Client: What is the target?

Consultant: It is the crossover junction endodeoxyribonuclease RuvC from the Parcubacteria group, or possibly one domain of it. RuvC enzymes cut Holliday junctions in DNA.

Client: The target sequence is: MKVLGIDPGIERLGWALVESGQKKFRYIDSGTKKTLKSEPIEKRLLDINNFLEGLIKKEKPDVLSIEKVFFSKNVKTALIIGEVRGVALMLSSKYNLKLLEFGPAEIKLAIAGYGGADKKSVHNMLKLTVSLPDKKFLDDETDAIAIACCGVIHSGALQMR

The starting design, a 75-residue minibinder, is: NEPLFRRVHKRLGKRLKGIKDPEDQLFYIDIVADAHRVIDELLAQGYSDDEAVDRATEIEVARFRRMQREYRARQ

In silico complex, binder last:
């Protein structure tokens, strides 16, 4: 079971590929996809589409796991994130990926056992449960790894023994 | 069984809230992952959705507490 986790954003989109393992989640790859602020929104969305489509074709995940848009006072940001999410959702249908969507509290509950956990607690649990390489991860990468692991847990593919 | 799993997962979080010890957090991940298996077994035995959620929750809480006791006994 291979899961593509997406932390949606227009300037920076976090992504991670994680697979179910016997005692840990198996890390495959992660990164941050950036787009140019100077380009119009439709070109930025196409750039994200082309990147995610290439990743899906190369890695052939079974599941796309994505964070829901969190309701906030910043309506502009929420709308733009929704547009980015729309690209990912369309690709999940195009490539027949199982789609799982999670709110922030669900991700924290899955990884740290507490929906109100802070990012440090989530990151520490990722270090314990994922075969992470020895490198510094950007916040967008760490968030995407957590989203991907939440998708593994919810898909029923994790074997802890 | 993803909808039933989400119901069990939420209940496990409420029953076991405030886990701070790394070993307890690992036990928590174990029981959450195992809940899929327990739900499937209960449904195969003919339990309703609600009964399967209730029983799976109690089974996994009991497993968590047993793992806690066994770990602490070795410290």
């Amino acid at each position: 079971m291979k899961v593509l986790g997406i932390d949606p954003g227009i300037e920076r989109l976090g992504w991670a590929l994680v697979e179910s393992g016997q005692k840990k989640f198996r890390y495959i790859d992660s990164g941050t996809k950036k787009t140019l602020k100077s380009e119009p929104i439709e070109k930025r969305l196409l750039d994200i589409n082309n990147f995610l489509e290439g990743l899906i074709k190369k890695e052939k995940p079974d599941v796309l796991s994505i964070e829901k848009v969190f309701f906030s006072k910043n309506v502009k940001t929420a709308l733009i994130i929704g547009e980015v999410r729309g690209v990912a959702l369309m690709l999940s249908s195009k490539y027949n990926l199982k789609l799982l969507e999670f709110g922030p509290a669900e991700i924290k509950l899955a990884i740290a056992g507490y929906g109100g956990a802070d990012k440090k607690s989530v990151h520490n649990m990722l270090k314990l449960t994922v075969s992470l390489p020895d490198k510094k991860f950007l916040d967008d990468e760490t968030d995407a790894i957590a989203i991907a692991c939440c998708g593994v847990i919810h898909s029923g593919a994790l074997q802890m023994r | 069984n993803e909808p039933l799993f989400r119901r069990v997962h939420k209940r496990l979080g409420k029953r076991l809230k405030g886990i701070k010890d790394p070993e307890d957090q690992l036990f928590y991940i174990d029981i959450v992952a195992d809940a899929h298996r327990v739900i499937d077994e209960l449904l195969a035995q003919g339990y309703s959705d609600d009964e399967a959620v209730d029983r799976a929750t109690e089974i996994e809480v009991a497993r968590f507490r047993r793992m806690q006791r066994e770990y602490r006994a070795r410290q």

Where does it sit?

Consultant: Against the target's C-terminal part, mainly the stretch from E101 to G113, the helix bearing M125, and the end of the chain from I153 to R161. Every structure and every effect on binding described here is predicted by computation, not measured.

Client: Each variant is compared with the incumbent, the best design so far. What does F to L at position 5 do?

Consultant: The binder's F5, in helix 1, rests against the target's I153 and H154. The variant ranks worse. It has no reliable placement on the target, perhaps because leucine cannot reproduce the ring's broad, flat contact.

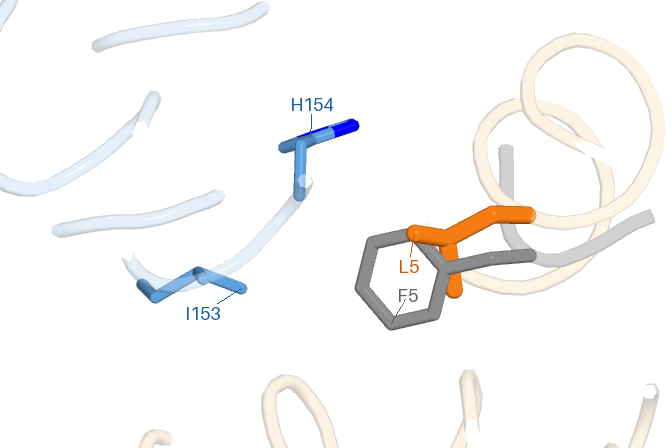
F to L at position 5 beside target I153 and H154, with the old side chain gray, the new one orange and target residues blue. Dashes in these pictures mark polar contacts in a single prediction; only those that persist from model to model count as bonds in the text.

Client: And R to W at position 63?

Consultant: R63, in helix 3, lies near the target's R161, another positive charge. Computed binding goes down. The binding mode becomes uncertain, so any relief from repulsion apparently fails to compensate for introducing tryptophan.

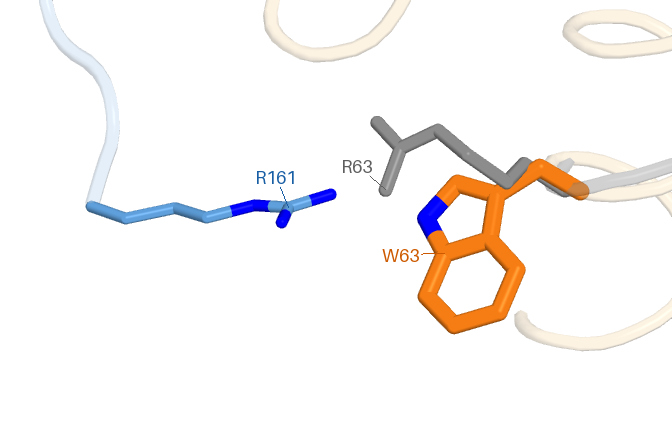
R to W at position 63, overlaid on the earlier pose, near target R161.

Client: What about R to W at position 6?

Consultant: R6 forms a salt bridge with target E106, hydrogen-bonds to the backbone of E101, and leans on F102 and H154. This variant is expected to be a weaker binder. Its position on the target is unresolved, plausibly because tryptophan lacks arginine's charge and flexible reach.

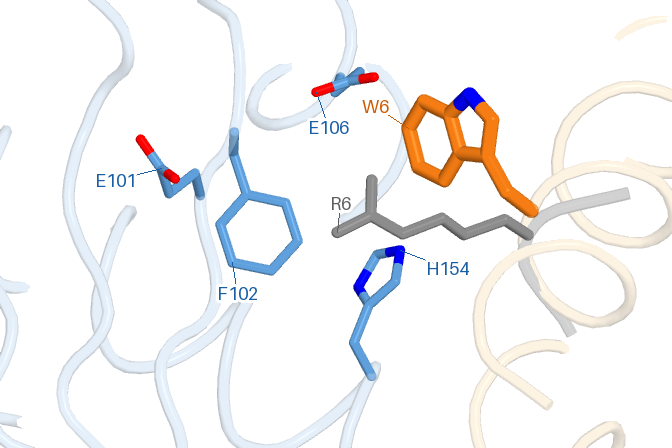
R to W at position 6, with target E101, F102, E106 and H154.

Client: How does F to Y at position 5 fare?

Consultant: The edit adds a hydroxyl to the ring touching I153 and H154. It ranks worse. Again no dependable pose emerges; taken with leucine, this suggests a preference for a ring without a polar tip.

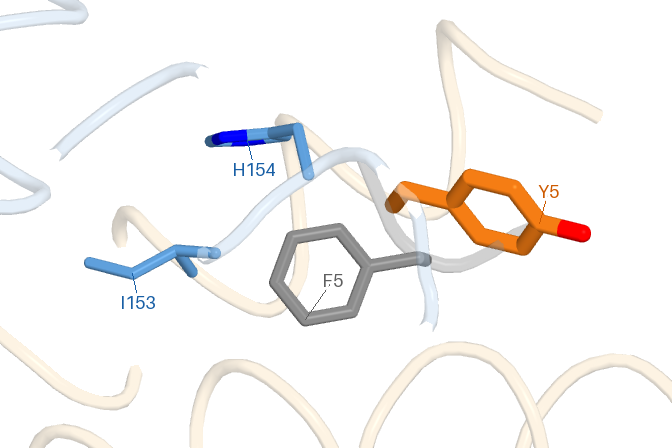
F to Y at position 5, with target I153 and H154.

Client: And P to F at position 22?

Consultant: P22, early in helix 2, only grazes target L128. Computed binding drops. The complex is no longer placed with confidence, and so faint an original contact does not explain why.

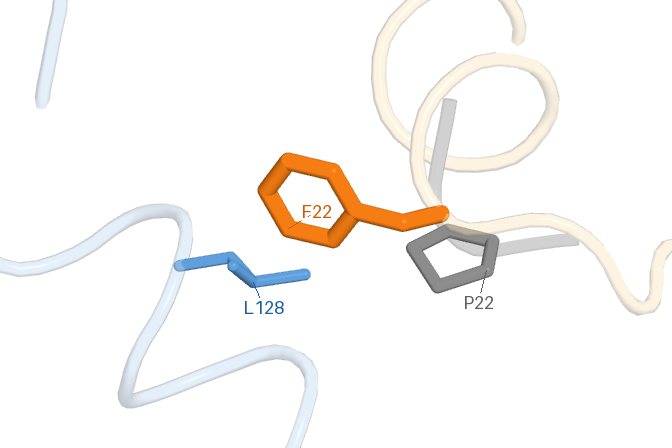
P to F at position 22, overlaid on the earlier pose, near target L128.

Client: What happens with Y to F at position 28?

Consultant: Y28, in helix 2, lies against target L109 and G113 and hydrogen-bonds to the L109 backbone. The variant ranks far better and becomes the incumbent. F28 keeps the packing without the hydrogen bond, and the binder's L26 now reaches target M125. Burying a hydroxyl may cost more here than its bond repays, and removing it may let the helix settle more snugly.

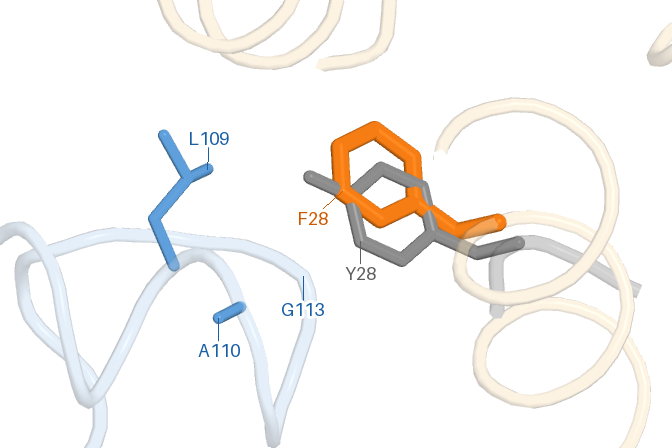
Y to F at position 28, with target L109, A110 and G113.

Client: With F28 in place, what about Q to A at position 45?

Consultant: Q45, in helix 2, has no lasting contact with the target. The edit ranks worse. Alanine has none either, so the contacts offer no explanation.

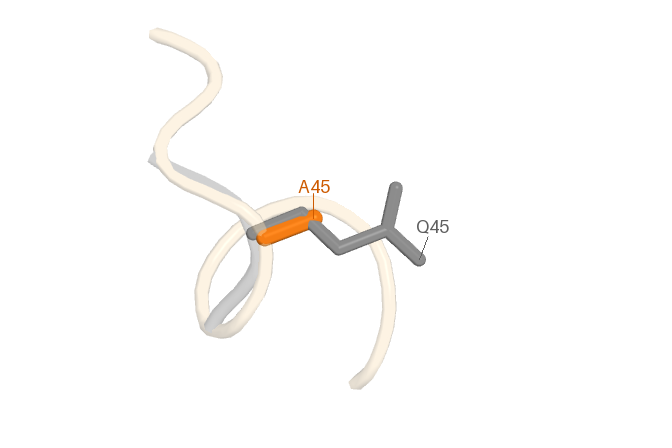
Q to A at position 45, with no target residue close enough to show.

Client: And F to M at position 28?

Consultant: F28 covers target L109 and G113. With methionine, the design is expected to be a much weaker binder. It has no trustworthy pose, suggesting that a flexible, greasy chain cannot replace a rigid ring here.

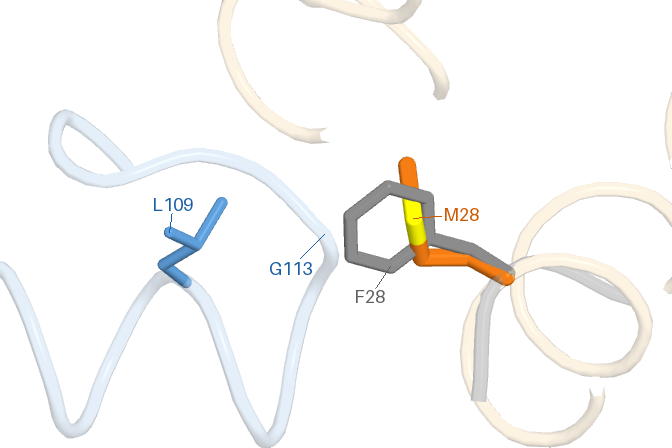
F to M at position 28, overlaid on the earlier pose, with target L109 and G113.

Client: What does G to M at position 13 do?

Consultant: The binder's G13, in helix 1, just brushes target L109. Computed binding goes down sharply. The placement becomes unreliable, possibly because there is no room for a long side chain.

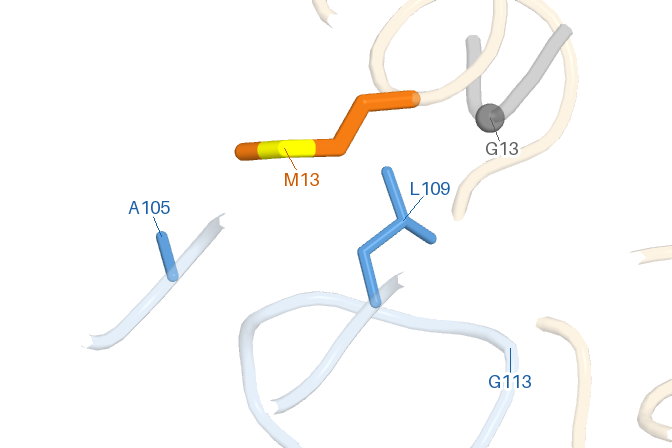
G to M at position 13, with target A105, L109 and G113.

Client: How about D to G at position 30?

Consultant: In the incumbent, D30 of helix 2 makes a salt bridge with target K24 and rests on M160. The variant ranks far worse. Glycine loses the bridge and scarcely reaches M160; both losses probably matter, and glycine may also loosen the helix.

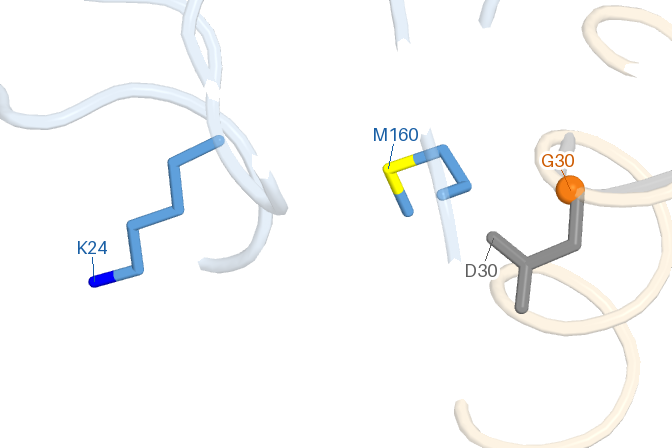
D to G at position 30, with target K24 and M160.

Client: And D to I at position 30?

Consultant: That puts a branched hydrocarbon in place of the acid that meets K24 and M160. Computed binding falls steeply. Isoleucine still touches M160, but the bridge is gone and the binder's L26 leaves M125. Both replacements point to the charge being important.

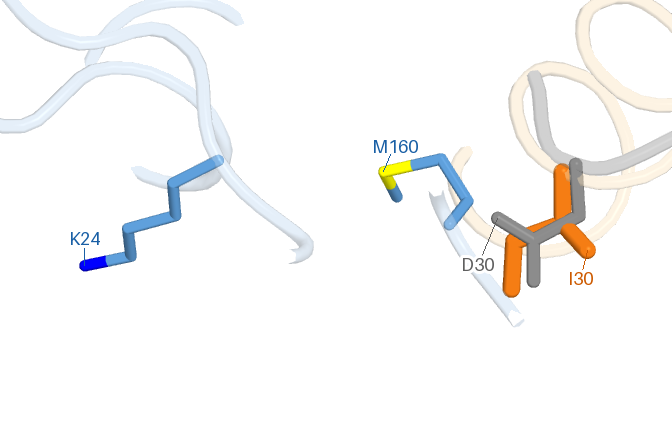
D to I at position 30, with target K24 and M160.

Client: What about R to H at position 6?

Consultant: R6 still engages target E106, the E101 backbone, F102 and H154, while sitting near the positive K68. A much weaker binder is expected. Histidine only skims E106 and H154. The binder's E2 also loses L100 and H154, and its H36 loses H154. As with tryptophan, the likely shortfall is charge and reach.

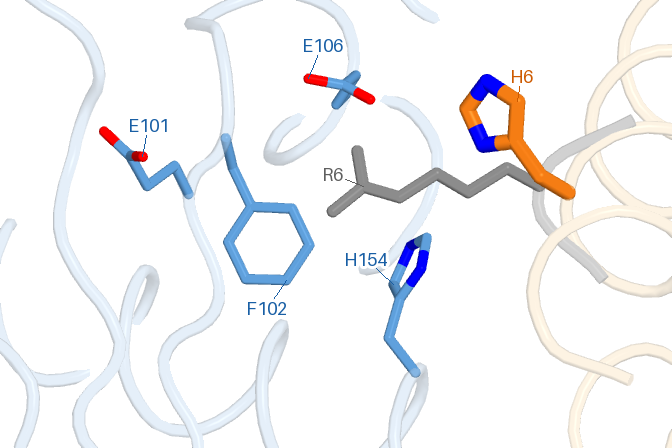
R to H at position 6, with target E101, F102, E106 and H154.

Client: And Q to Y at position 25?

Consultant: Q25, in helix 2, touches target A112 and M125 and hydrogen-bonds to the A112 backbone. This one ranks worse. Tyrosine keeps the packing but drops the bond, and L26 comes off M125. The slimmer amide probably fits this spot better.

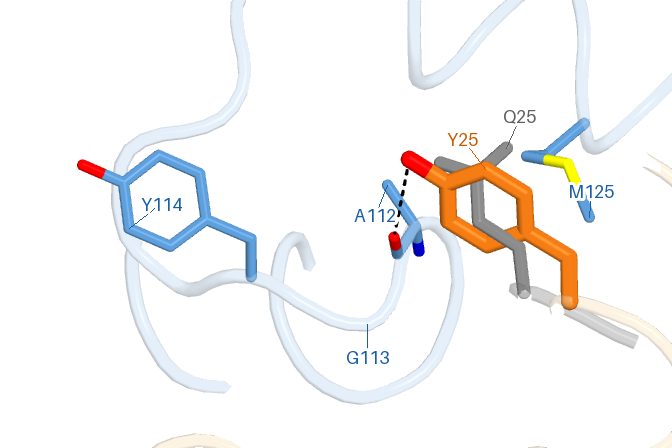
Q to Y at position 25, with target A112, G113, Y114 and M125.

Client: What comes of E to L at position 2?

Consultant: E2, at the start of helix 1, touches target L100 and hydrogen-bonds to H154. Computed binding goes up, making this the incumbent. Leucine lies against H154 and gives up L100. The binder's H9 loses its own hydrogen bond to H154, while R6 is no longer near target K68. Nonpolar cover may suit H154 better than those bonds, though reduced repulsion could contribute.

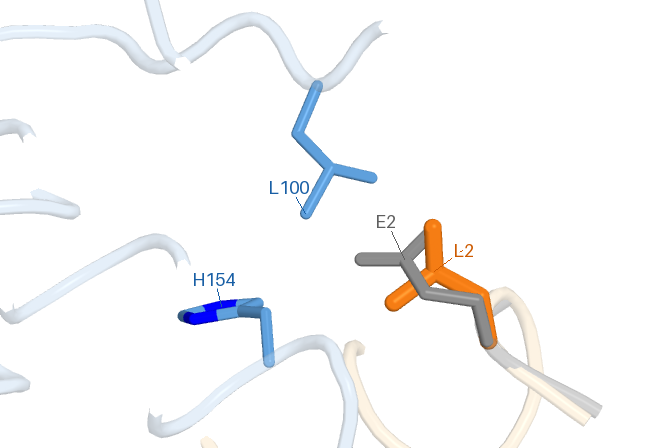
E to L at position 2, with target L100 and H154.

Client: Carrying L2 and F28, what about F to W at position 28?

Consultant: F28 is still seated on target L109 and G113. The variant ranks worse. Tryptophan keeps that packing and adds hydrogen bonds to the backbones of L109 and A110. However, the binder's Q25 loses its bond to S121, L26 leaves M125, and H36 loses its bond to the G156 backbone. The larger ring may nudge helix 2 out of place.

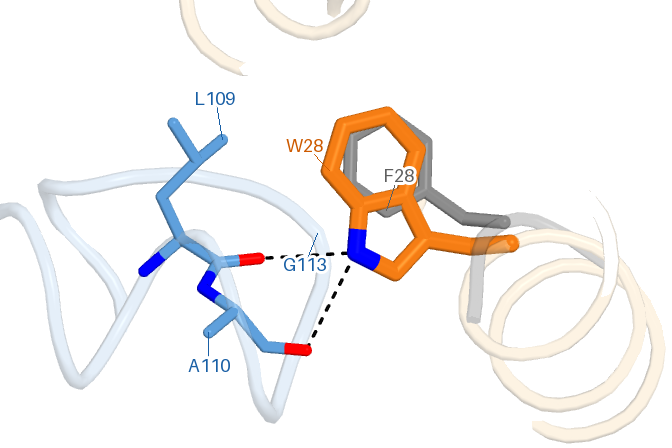
F to W at position 28, with target L109, A110 and G113.

Client: And K to R at position 14?

Consultant: K14, in helix 1, makes no persistent contact with the target. Computed binding is essentially unchanged, and the incumbent stays. Arginine keeps the charge and likewise finds no partner.

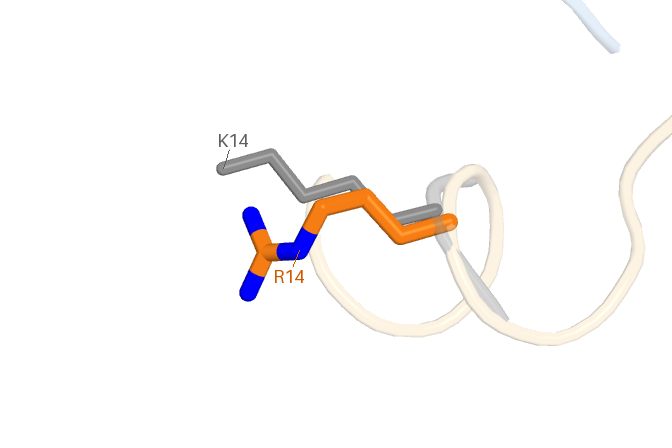
K to R at position 14, with no target residue close enough to show.

Client: How does G to L at position 13 fare?

Consultant: G13 has only its light touch on target L109. Leucine is expected to make a far weaker binder. As with methionine, the pose is uncertain, which fits a gap too narrow for bulk.

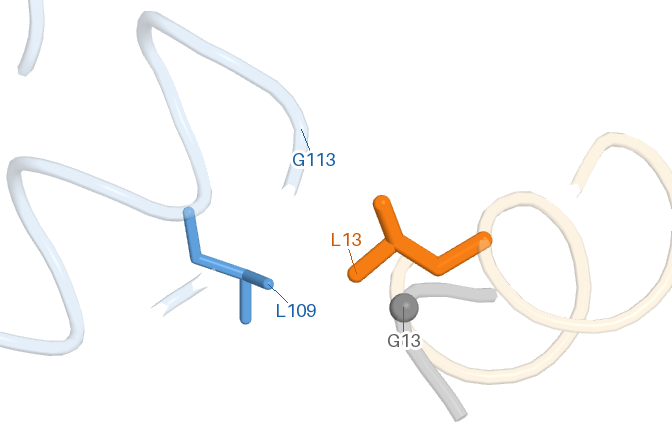
G to L at position 13, with target L109 and G113.

Client: And K to R at position 10?

Consultant: K10, in helix 1, makes marginal contact with target L109. The variant ranks about the same, so the incumbent remains. Arginine is just as marginal, and the binder's A33 loses contact with M160 at no evident cost.

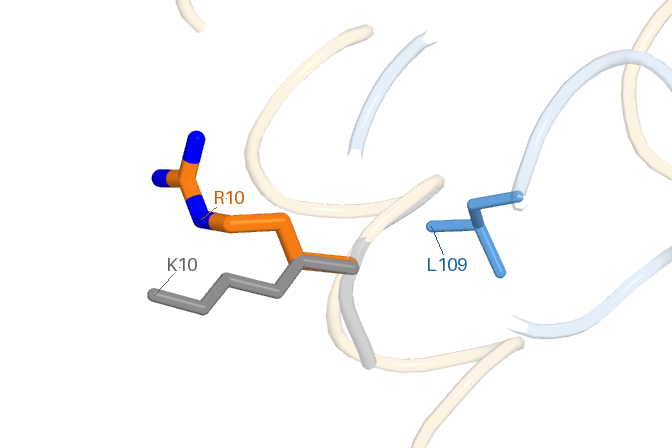
K to R at position 10, with target L109.

Client: Which design is best overall?

Consultant: The one with Y to F at position 28 and E to L at position 2. It ranks far better than the start, and its interface is confidently predicted.

Its sequence is: NLPLFRRVHKRLGKRLKGIKDPEDQLFFIDIVADAHRVIDELLAQGYSDDEAVDRATEIEVARFRRMQREYRARQ

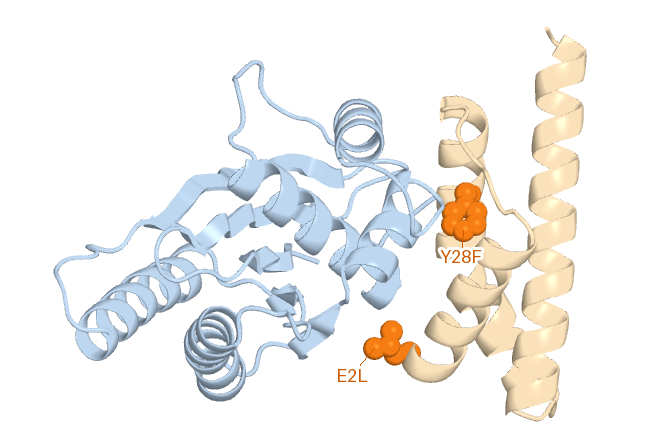
The final complex, with the target pale blue, the binder pale orange and side chains that differ from the start as orange spheres.

Client: So what does this target want from a binder?

Consultant: The predictions favor nonpolar packing supported by well-placed polar groups. On the binder, that means phenylalanine at 28 against target L109 and G113, phenylalanine at 5 against I153 and H154, and leucine at 2 against H154. They also favor arginine at 6 for E106 and the E101 backbone, and glutamine at 25 for the A112 backbone and S121. Aspartate is preferred at 30 beside M160, although its bridge to K24 is not among the final design's predicted contacts. The binder's H9, L26, A33 and H36 also line the interface, but no variant tests them.

The predictions disfavor bulk at 13, aromatic replacements at 6 or 25, removing the acid at 30, and tyrosine, tryptophan or methionine at 28. Swapping lysine for arginine at 10 or 14 matters little. Above all, a hydrogen bond is not automatically a gain here: both retained edits give one up, apparently in exchange for a better fit.